Side-chain replacements in a minibinder against a histidine kinase

The target is a histidine kinase from Eubacteriales, possibly a single domain of it: MRDLSLHLLDLAQNSIKAGASLVTIRMAVDVNGWLTFTLIDDGCGMSPELLSRVTSPFATTRTTRKVGLGIPMMMENAQRAGGDLTILSEVGKGTTLTVTYDTRNIDSLPMGDLAGTILSLILVNPDRPDFLFEGKSPAGEGSFDTREVRAVLAGVPLNEPAVTAWMKDALEETINPIFGGV

The starting design is a 92-residue minibinder: QVDIDKMSFDEILEYMEKKLDEDDDDGDDELSKRLKEAKKNLAEKIKELKKSKSNKKKRKKKLRKLYSLFRLVEKLQNELRRRRRRRRRDDQ

Backbone model:
């Protein structure tokens, strides 16, 4: 997998399949270059048995094909860059997936096209879920929230071409100052 | 052409309030009705931002987003006006 944004695309499918109404994408890089990526959903959640299976050190893509898409690969890439992947989940409440790694590590993933990936998630899922992006780094912070967009637009579809173009620009204006043009 | 980077916070809010208060498009189609409601929602968000006690940096960021949505609504309304004018010409 070439970058973190492609992993986000895969991991978000788990939240969508879980029936989430809101998917929160949180991205932070601290002053020491540590990245924290957090994916939070309010979907159906995981039983303790399933959670144990997807977080086991013996988990593989074969054991997680139906639930936990992309988790073994993301965990491996995080660990290669000095970090890890952890999951907190409760049936009926939702799931929080947290990835950390050292962006100064030579094996670390580049960020990729984060704005383009988030836009793609929104457009493929135009009615549900809503998406909340929150970004933070020493260079700044910002957010983008489809709930705020919908609340203003009063049912104008998010896939209306002018709205799509607006969201692309808004996502880039939010993300690029925080993480640079990777 | 309005450059919000050169305007004060209050100047931008006043500009948006004035534009939202001007004569509106009275189209009856579904998109026109939704855009009329969007202008009401924008007016409400402007009121909230004026009352906000957040620091200046947060308020400026919210203002930039709000102005950007205001521009989107105007663009959509202008497109609807152009579609109606084209229909009149095509009917001749």
């Amino acid at each position: 997998m070439r970058d973190l944004s492609l992993h986000l695309l895969d991991l978000a499918q788990n939240s969508i399949k879980a029936g989430a109404s809101l998917v929160t994408i949180r991205m932070a890089v601290d002053v020491n270059g540590w990245l924290t990526f957090t994916l939070i959903d309010d979907g159906c959640g995981m039983s303790p048995e399933l959670l144990s299976r997807v977080t086991s050190p013996f988990a593989t893509t074969r054991t997680t094909r139906k639930v936990g898409l992309g988790i073994p690969m993301m965990m491996e890439n995080a660990q290669r860059a000095g970090g890890d992947l952890t999951i907190l989940s409760e049936v009926g409440k939702g799931t929080t997936l947290t990835v950390t790694y050292d962006t100064r590590n030579i094996d670390s993933l580049p960020m990729g096209d984060l704005a383009g990936t988030i836009l793609s998630l929104i457009l493929v899922n135009p009615d549900r879920p809503d998406f909340l992006f929150e970004g933070k780094s020493p260079a700044g912070e910002g957010s983008f929230d489809t709930r705020e967009v919908r609340a203003v637009l009063a049912g104008v579809p998010l896939n209306e071409p002018a709205v799509t173009a607006w969201m692309k620009d808004a996502l880039e204006e939010t993300i690029n100052p925080i993480f640079g043009g990777v | 052409q309005v450059d919000i980077d050169k305007m004060s916070f209050d100047e931008i809010l006043e500009y948006m309030e004035k534009k939202l208060d001007e004569d509106d498009d009275d189209g009856d189609d579904e998109l026109s009705k939704r855009l009329k409601e969007a202008k009401k929602n924008l007016a409400e968000k402007i009121k909230e931002l004026k009352k906000s006690k957040s620091n200046k940096k947060k308020r400026k960021k919210k203002l930039r987003k709000l102005y950007s949505l205001f521009r989107l609504v105007e663009k959509l309304q202008n497109e609807l006006r152009r579609r109606r004018r084209r229909r009149r010409r095509d009917d001749q």

The site includes two helical stretches of the target, E148 to L153 and P161 to E173, the loop between them, and the strand residues E141 and S143. The binder's second helix lies along V152 to V156, while its third runs from the strand past W166 to E160. Below, residues numbered 141 and above are the target's, and the rest are the binder's.

All structures and outcomes here are computed predictions of the interface, not measurements. Each variant is made from and compared with the reference, the best design up to that point.

Variant L72G is predicted to behave as a severely compromised binder. L72, in the third helix, rests against the target's L153, A162, V163 and W166, whereas glycine only grazes A162. Hydrogen bonds from N41, K65 and S68 also disappear. Removing the side chain probably leaves this hydrophobic patch uncovered, and glycine may also loosen the helix.

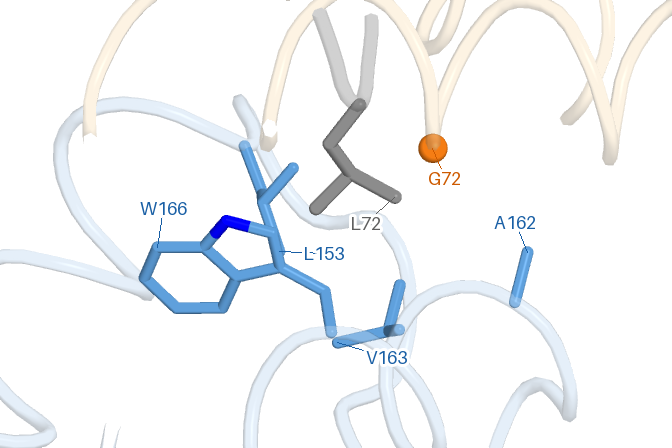
L72G beside the target's L153, A162, V163 and W166, with the old side chain in gray, the new one in orange and target residues in blue. Only one of the repeated predictions is pictured each time, with dashes for its possible hydrogen bonds; the description keeps to bonds found in a majority of the models.

K61R probably makes no difference to predicted binding. The lysine, earlier in the third helix, donates a hydrogen bond to the backbone of the target's E141, and arginine keeps the charge but only brushes that residue. The bond appears to contribute little, and K61 stays.

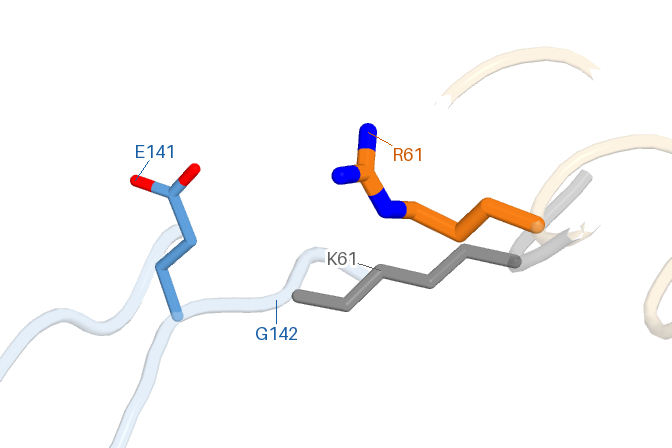
K61R near the target's E141 and G142.

Per the model, binding after L72F, L76H and R83E together moves sharply downward. Phenylalanine reaches the same target residues as L72. Histidine at 76 keeps contact with A162 but loses E160, and the charge reversal at 83 removes the salt bridge to E160. Crowding at 72, polarity at 76 and the lost charge pair are all plausible causes that this variant cannot separate.

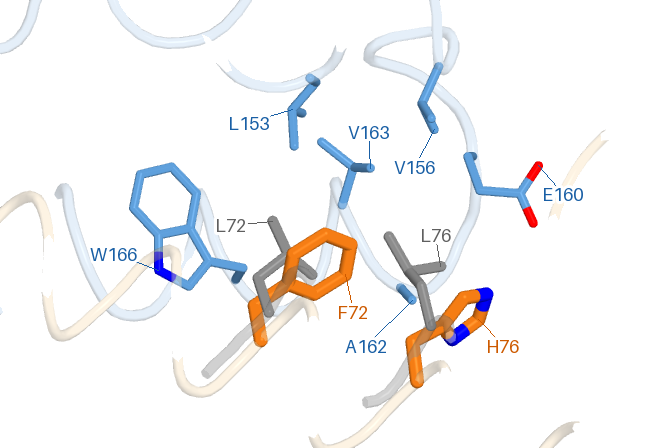
L72F and L76H with the target's L153, V156, E160, A162, V163 and W166.

After N41W, the binder is expected to show a large loss in affinity. N41, in the second helix, hydrogen-bonds to the backbone of the target's A151 and V152. Tryptophan still touches V152 but makes neither bond, and nearby R34 slips from G155 and V156 to A154. The bulky ring may be displacing the helix from the target's loop.

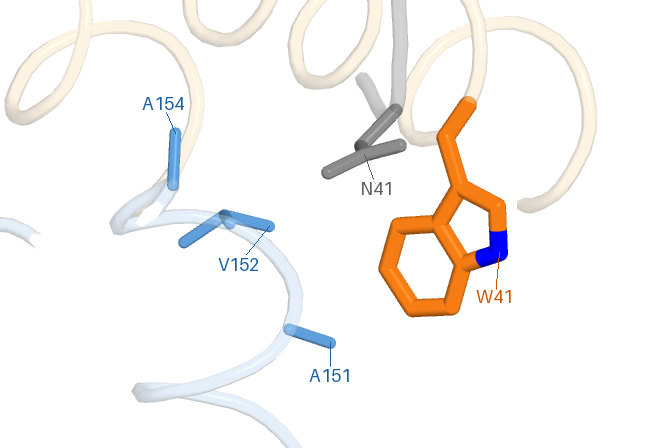
N41W next to the target's A151, V152 and A154.

The model suggests that K75Y leaves affinity much higher than before. K75, in the third helix, has no lasting contact with the target. Tyrosine lays its ring against A165 and W166 and forms a hydrogen bond with D169, and the binder's E79 now meets A162, although it also nears the like-charged E160. Tyrosine seems well matched to a spot where nonpolar surface adjoins a carboxylate, since it offers both a ring and a hydroxyl. This variant becomes the reference.

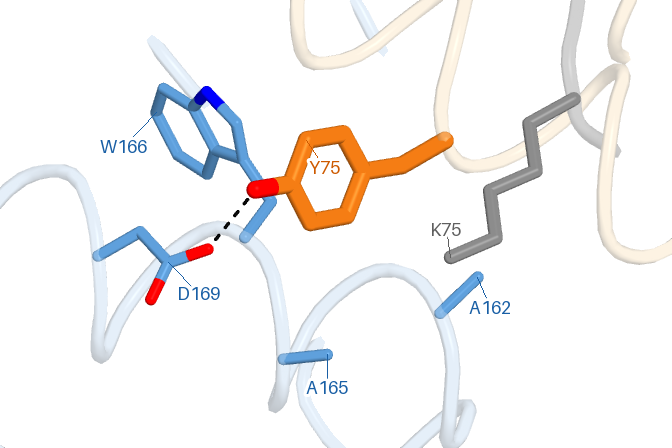
K75Y with the target's A162, A165, W166 and D169.

Variant L69F behaves in the prediction as a binder equivalent to the reference. In this design L69, in the third helix, touches the target's V149, V152 and W166. Phenylalanine keeps these and adds E148, while N41 loses its bond to A151. There appears to be room for a ring, but with no net benefit here, and leucine is retained.

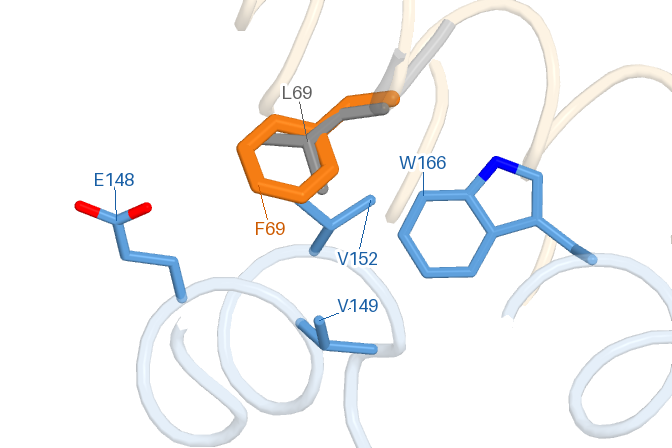
L69F among the target's E148, V149, V152 and W166.

The combination of R34F, S68G and Y75I probably impairs binding in the model. Phenylalanine at 34 still covers the target's G155 and V156 but cannot make arginine's hydrogen bond to the G155 backbone. Glycine at 68 preserves the backbone hydrogen bond to W166. Isoleucine at 75 only skims A162 and W166 and has no hydroxyl for D169. Given the earlier gain from tyrosine, its removal is a likely contributor, though the other replacements may share the cost.

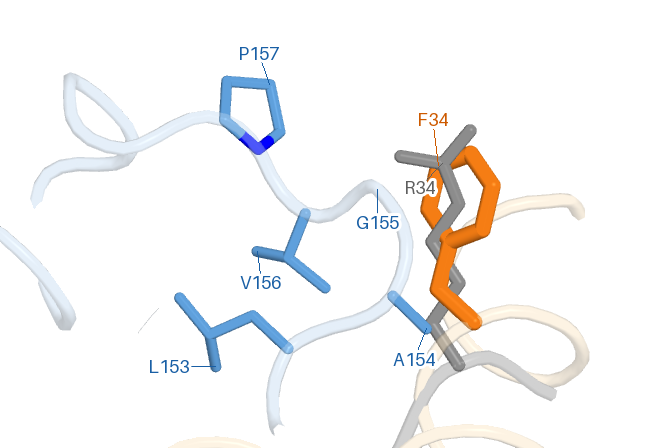
R34F beside the target's L153 to P157.

Per the model, K65R, R71M and R83H together move binding downward. Arginine at 65 gives up lysine's salt bridge to the target's E148 and instead contacts the S143 backbone, W166 and T174. The replacements at 71 and 83 remove salt bridges to E173 and E160, and Y75 loses its hold on A165 and W166. The new contacts seem not to repay the lost pairing with this acidic surface, but no single replacement can be blamed.

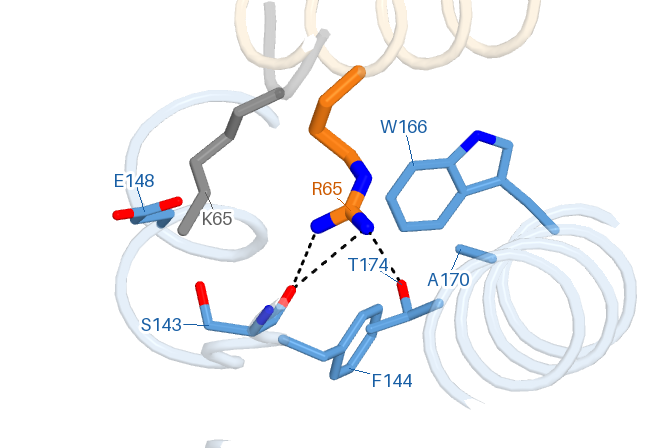
K65R with the target's S143, F144, E148, W166, A170 and T174.

After L72R, predicted affinity falls far below that of the reference. Arginine leaves the target's L153 and V163, lies against A162 and W166, and forms a salt bridge with D169. The binder shifts on the target, S68 loses its bond to W166, and Y75 comes away from A165 and W166. A charged group probably cannot settle in the hydrophobic patch, and reaching a partner outside it disturbs the neighboring contacts.

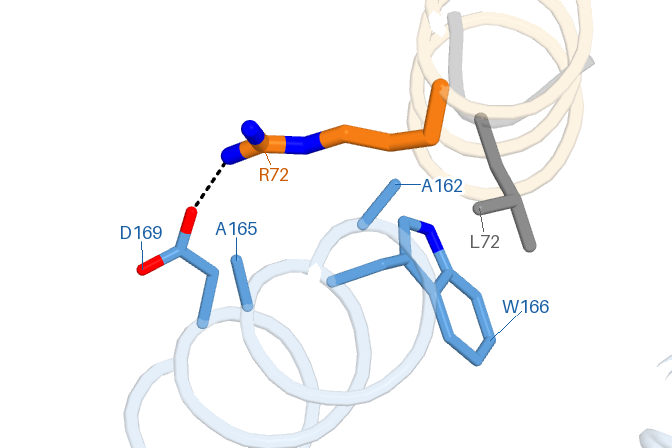
L72R with the target's A162, A165, W166 and D169, the old binder laid onto the new pose.

The model suggests that L31T, A38L and L76E leave affinity far lower than before. In the reference, L31 lightly touches the target's V156 and E160, A38 sits against V152, and L76 loosely borders L153, V156, E160, A162 and V163. The variant cannot be placed on the target with any certainty, so its contacts are unknown. Leucine might be too large at 38, and glutamate might be unwelcome between nonpolar residues and E160, but both ideas are conjecture.

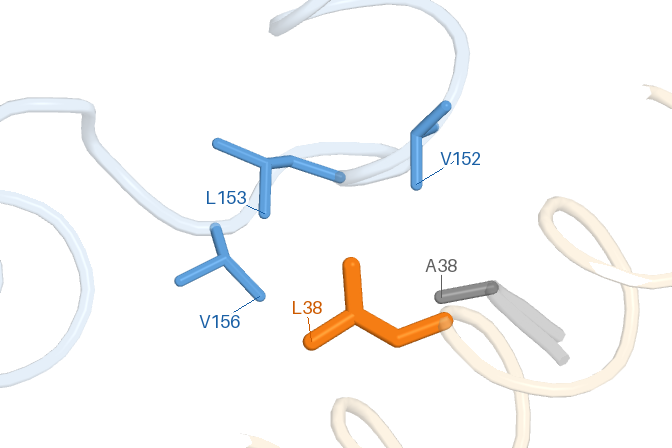
A38L near the target's V152, L153 and V156.

The variant carrying L69F, L72A and L76I is predicted to behave as an improved binder. F69 spans the target's E148, V149, V152 and W166. Alanine at 72 gives up V163 but still meets L153 and W166, and isoleucine at 76 settles firmly against V156 and V163, where leucine was loose. Y75 also gains A162, and L31 closes on E160.

Because L69F alone was neutral, the gain seems to need one or both of the other replacements. Perhaps a smaller residue at 72 lets its neighbors fit more closely, while alanine, unlike glycine, keeps a methyl group and favors the helix. All three replacements pass into the new reference.

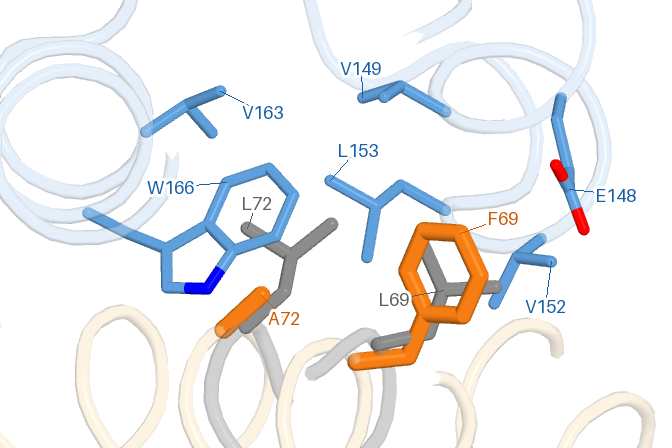
L69F and L72A with the target's E148, V149, V152, L153, V163 and W166.

L31H, A38L and Y75I together probably impair predicted binding severely. They replace the leucine against the target's V156 and E160, the alanine against L153, and the tyrosine that covers A162, A165 and W166 and bonds to D169. The model finds no reliable placement, so new contacts cannot explain the result. A38L occurs in both variants that lack a reliable placement, but each also alters position 31 and a third-helix residue, so it remains only a suspect.

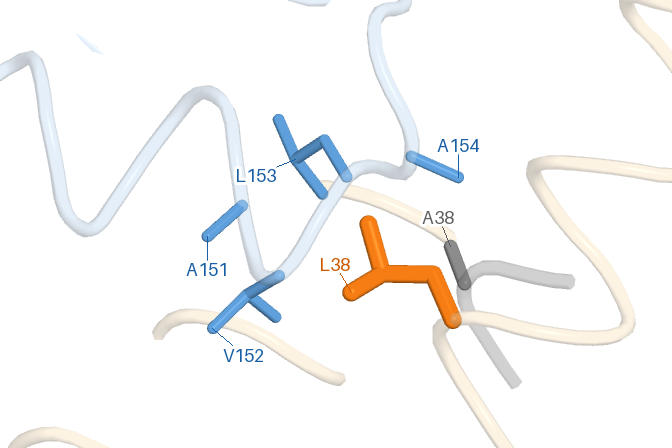
A38L near the target's A151 to A154, the variant laid onto the earlier design's pose.

Per the model, binding after Q1S, K45L and R71K moves neither up nor down. Position 1, in a loop, makes no regular contact with the target as either residue. Leucine at 45, in the second helix, touches V152 more lightly than lysine did, and lysine at 71 keeps the salt bridge to E173. Little changes at the interface, and the reference stands.

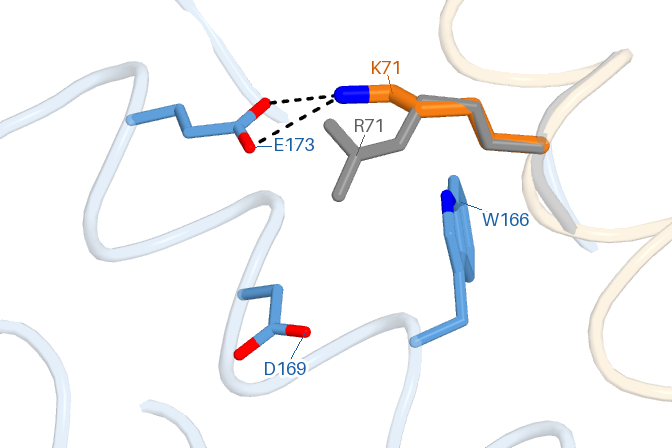
R71K with the target's W166, D169 and E173.

After F69A, the binder is expected to lose much of its affinity. Alanine retains only V152 of the target surface that phenylalanine covered, giving up E148, V149 and W166, and A72 loses L153 as well. Leucine and phenylalanine performed alike in an earlier background, so the likely need is hydrophobic bulk rather than a ring as such, perhaps especially with a small residue at 72.

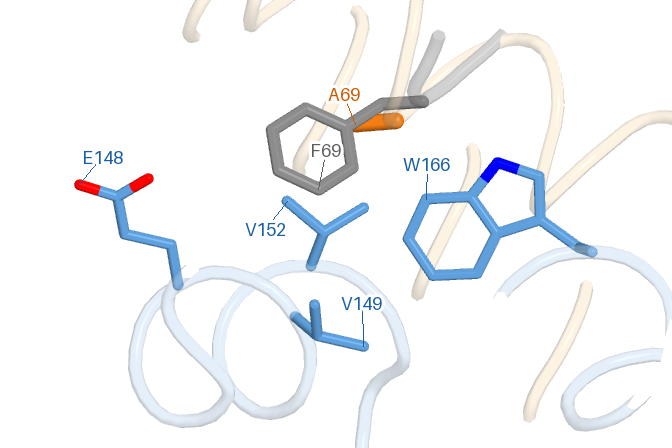
F69A among the target's E148, V149, V152 and W166.

The model suggests that R71K on its own leaves affinity where it was. Both side chains form a salt bridge from the third helix to the target's E173, so either positive group appears to serve. Arginine is retained.

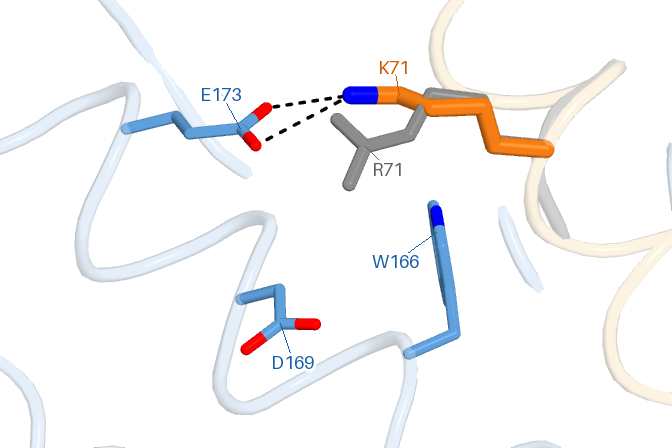
R71K beside the target's W166, D169 and E173.

Variant N41G is predicted to behave much like the reference. Glycine loses the hydrogen bonds to the backbone of the target's A151 and V152, and K45 drifts off V152. These bonds therefore seem dispensable in this design, which suggests that the earlier cost of N41W came mainly from its bulk. N41 is kept.

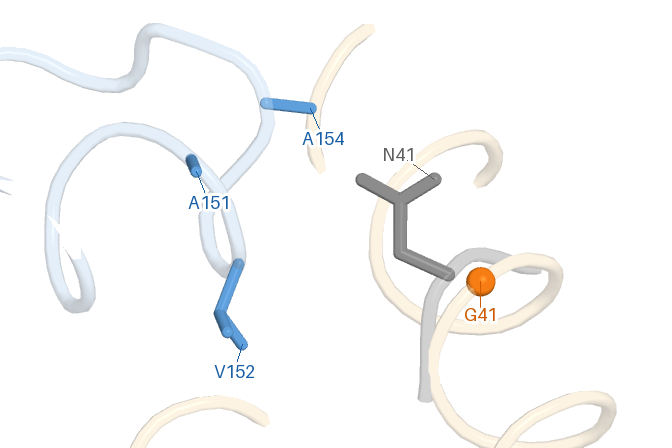
N41G next to the target's A151, V152 and A154.

The best design carries L69F, L72A, K75Y and L76I. It is predicted to bind far better than the starting design, and its interface is modelled with confidence. Its sequence is: QVDIDKMSFDEILEYMEKKLDEDDDDGDDELSKRLKEAKKNLAEKIKELKKSKSNKKKRKKKLRKLYSFFRAVEYIQNELRRRRRRRRRDDQ

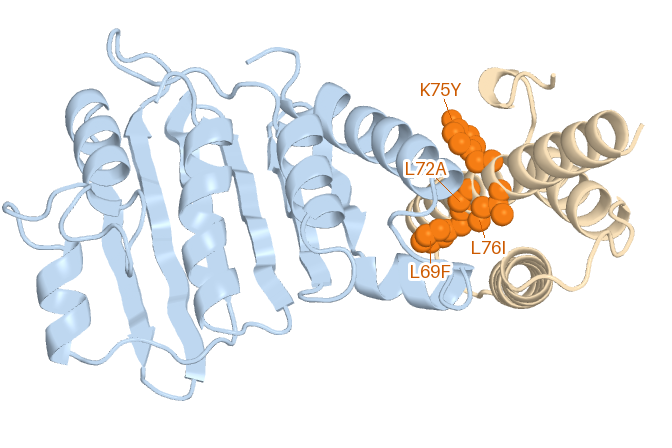
The final complex, with the target in pale blue, the binder in pale orange and the side chains that differ from the start as orange spheres.

For this target, the predictions favor a binder whose third helix covers the hydrophobic surface around W166, V152 and L153. Position 69 calls for a large nonpolar side chain. Position 72 suits leucine or, alongside F69 and I76, alanine, and isoleucine at 76 fits against V156 and V163. Tyrosine at 75, with its ring on A165 and W166 and its hydrogen bond to D169, gives the clearest gain from a single replacement.

Around this core, the predictions favor keeping positive residues at 65, 71 and 83 opposite the target's E148, E173 and E160, although that evidence comes from combined replacements. Lysine and arginine serve equally at 61 and 71. The predictions argue against glycine or arginine at 72, alanine at 69 and tryptophan at 41. Less certainly, they also argue against more bulk at 38 or 72, polar or acidic residues at 31 and 76, and isoleucine in place of Y75.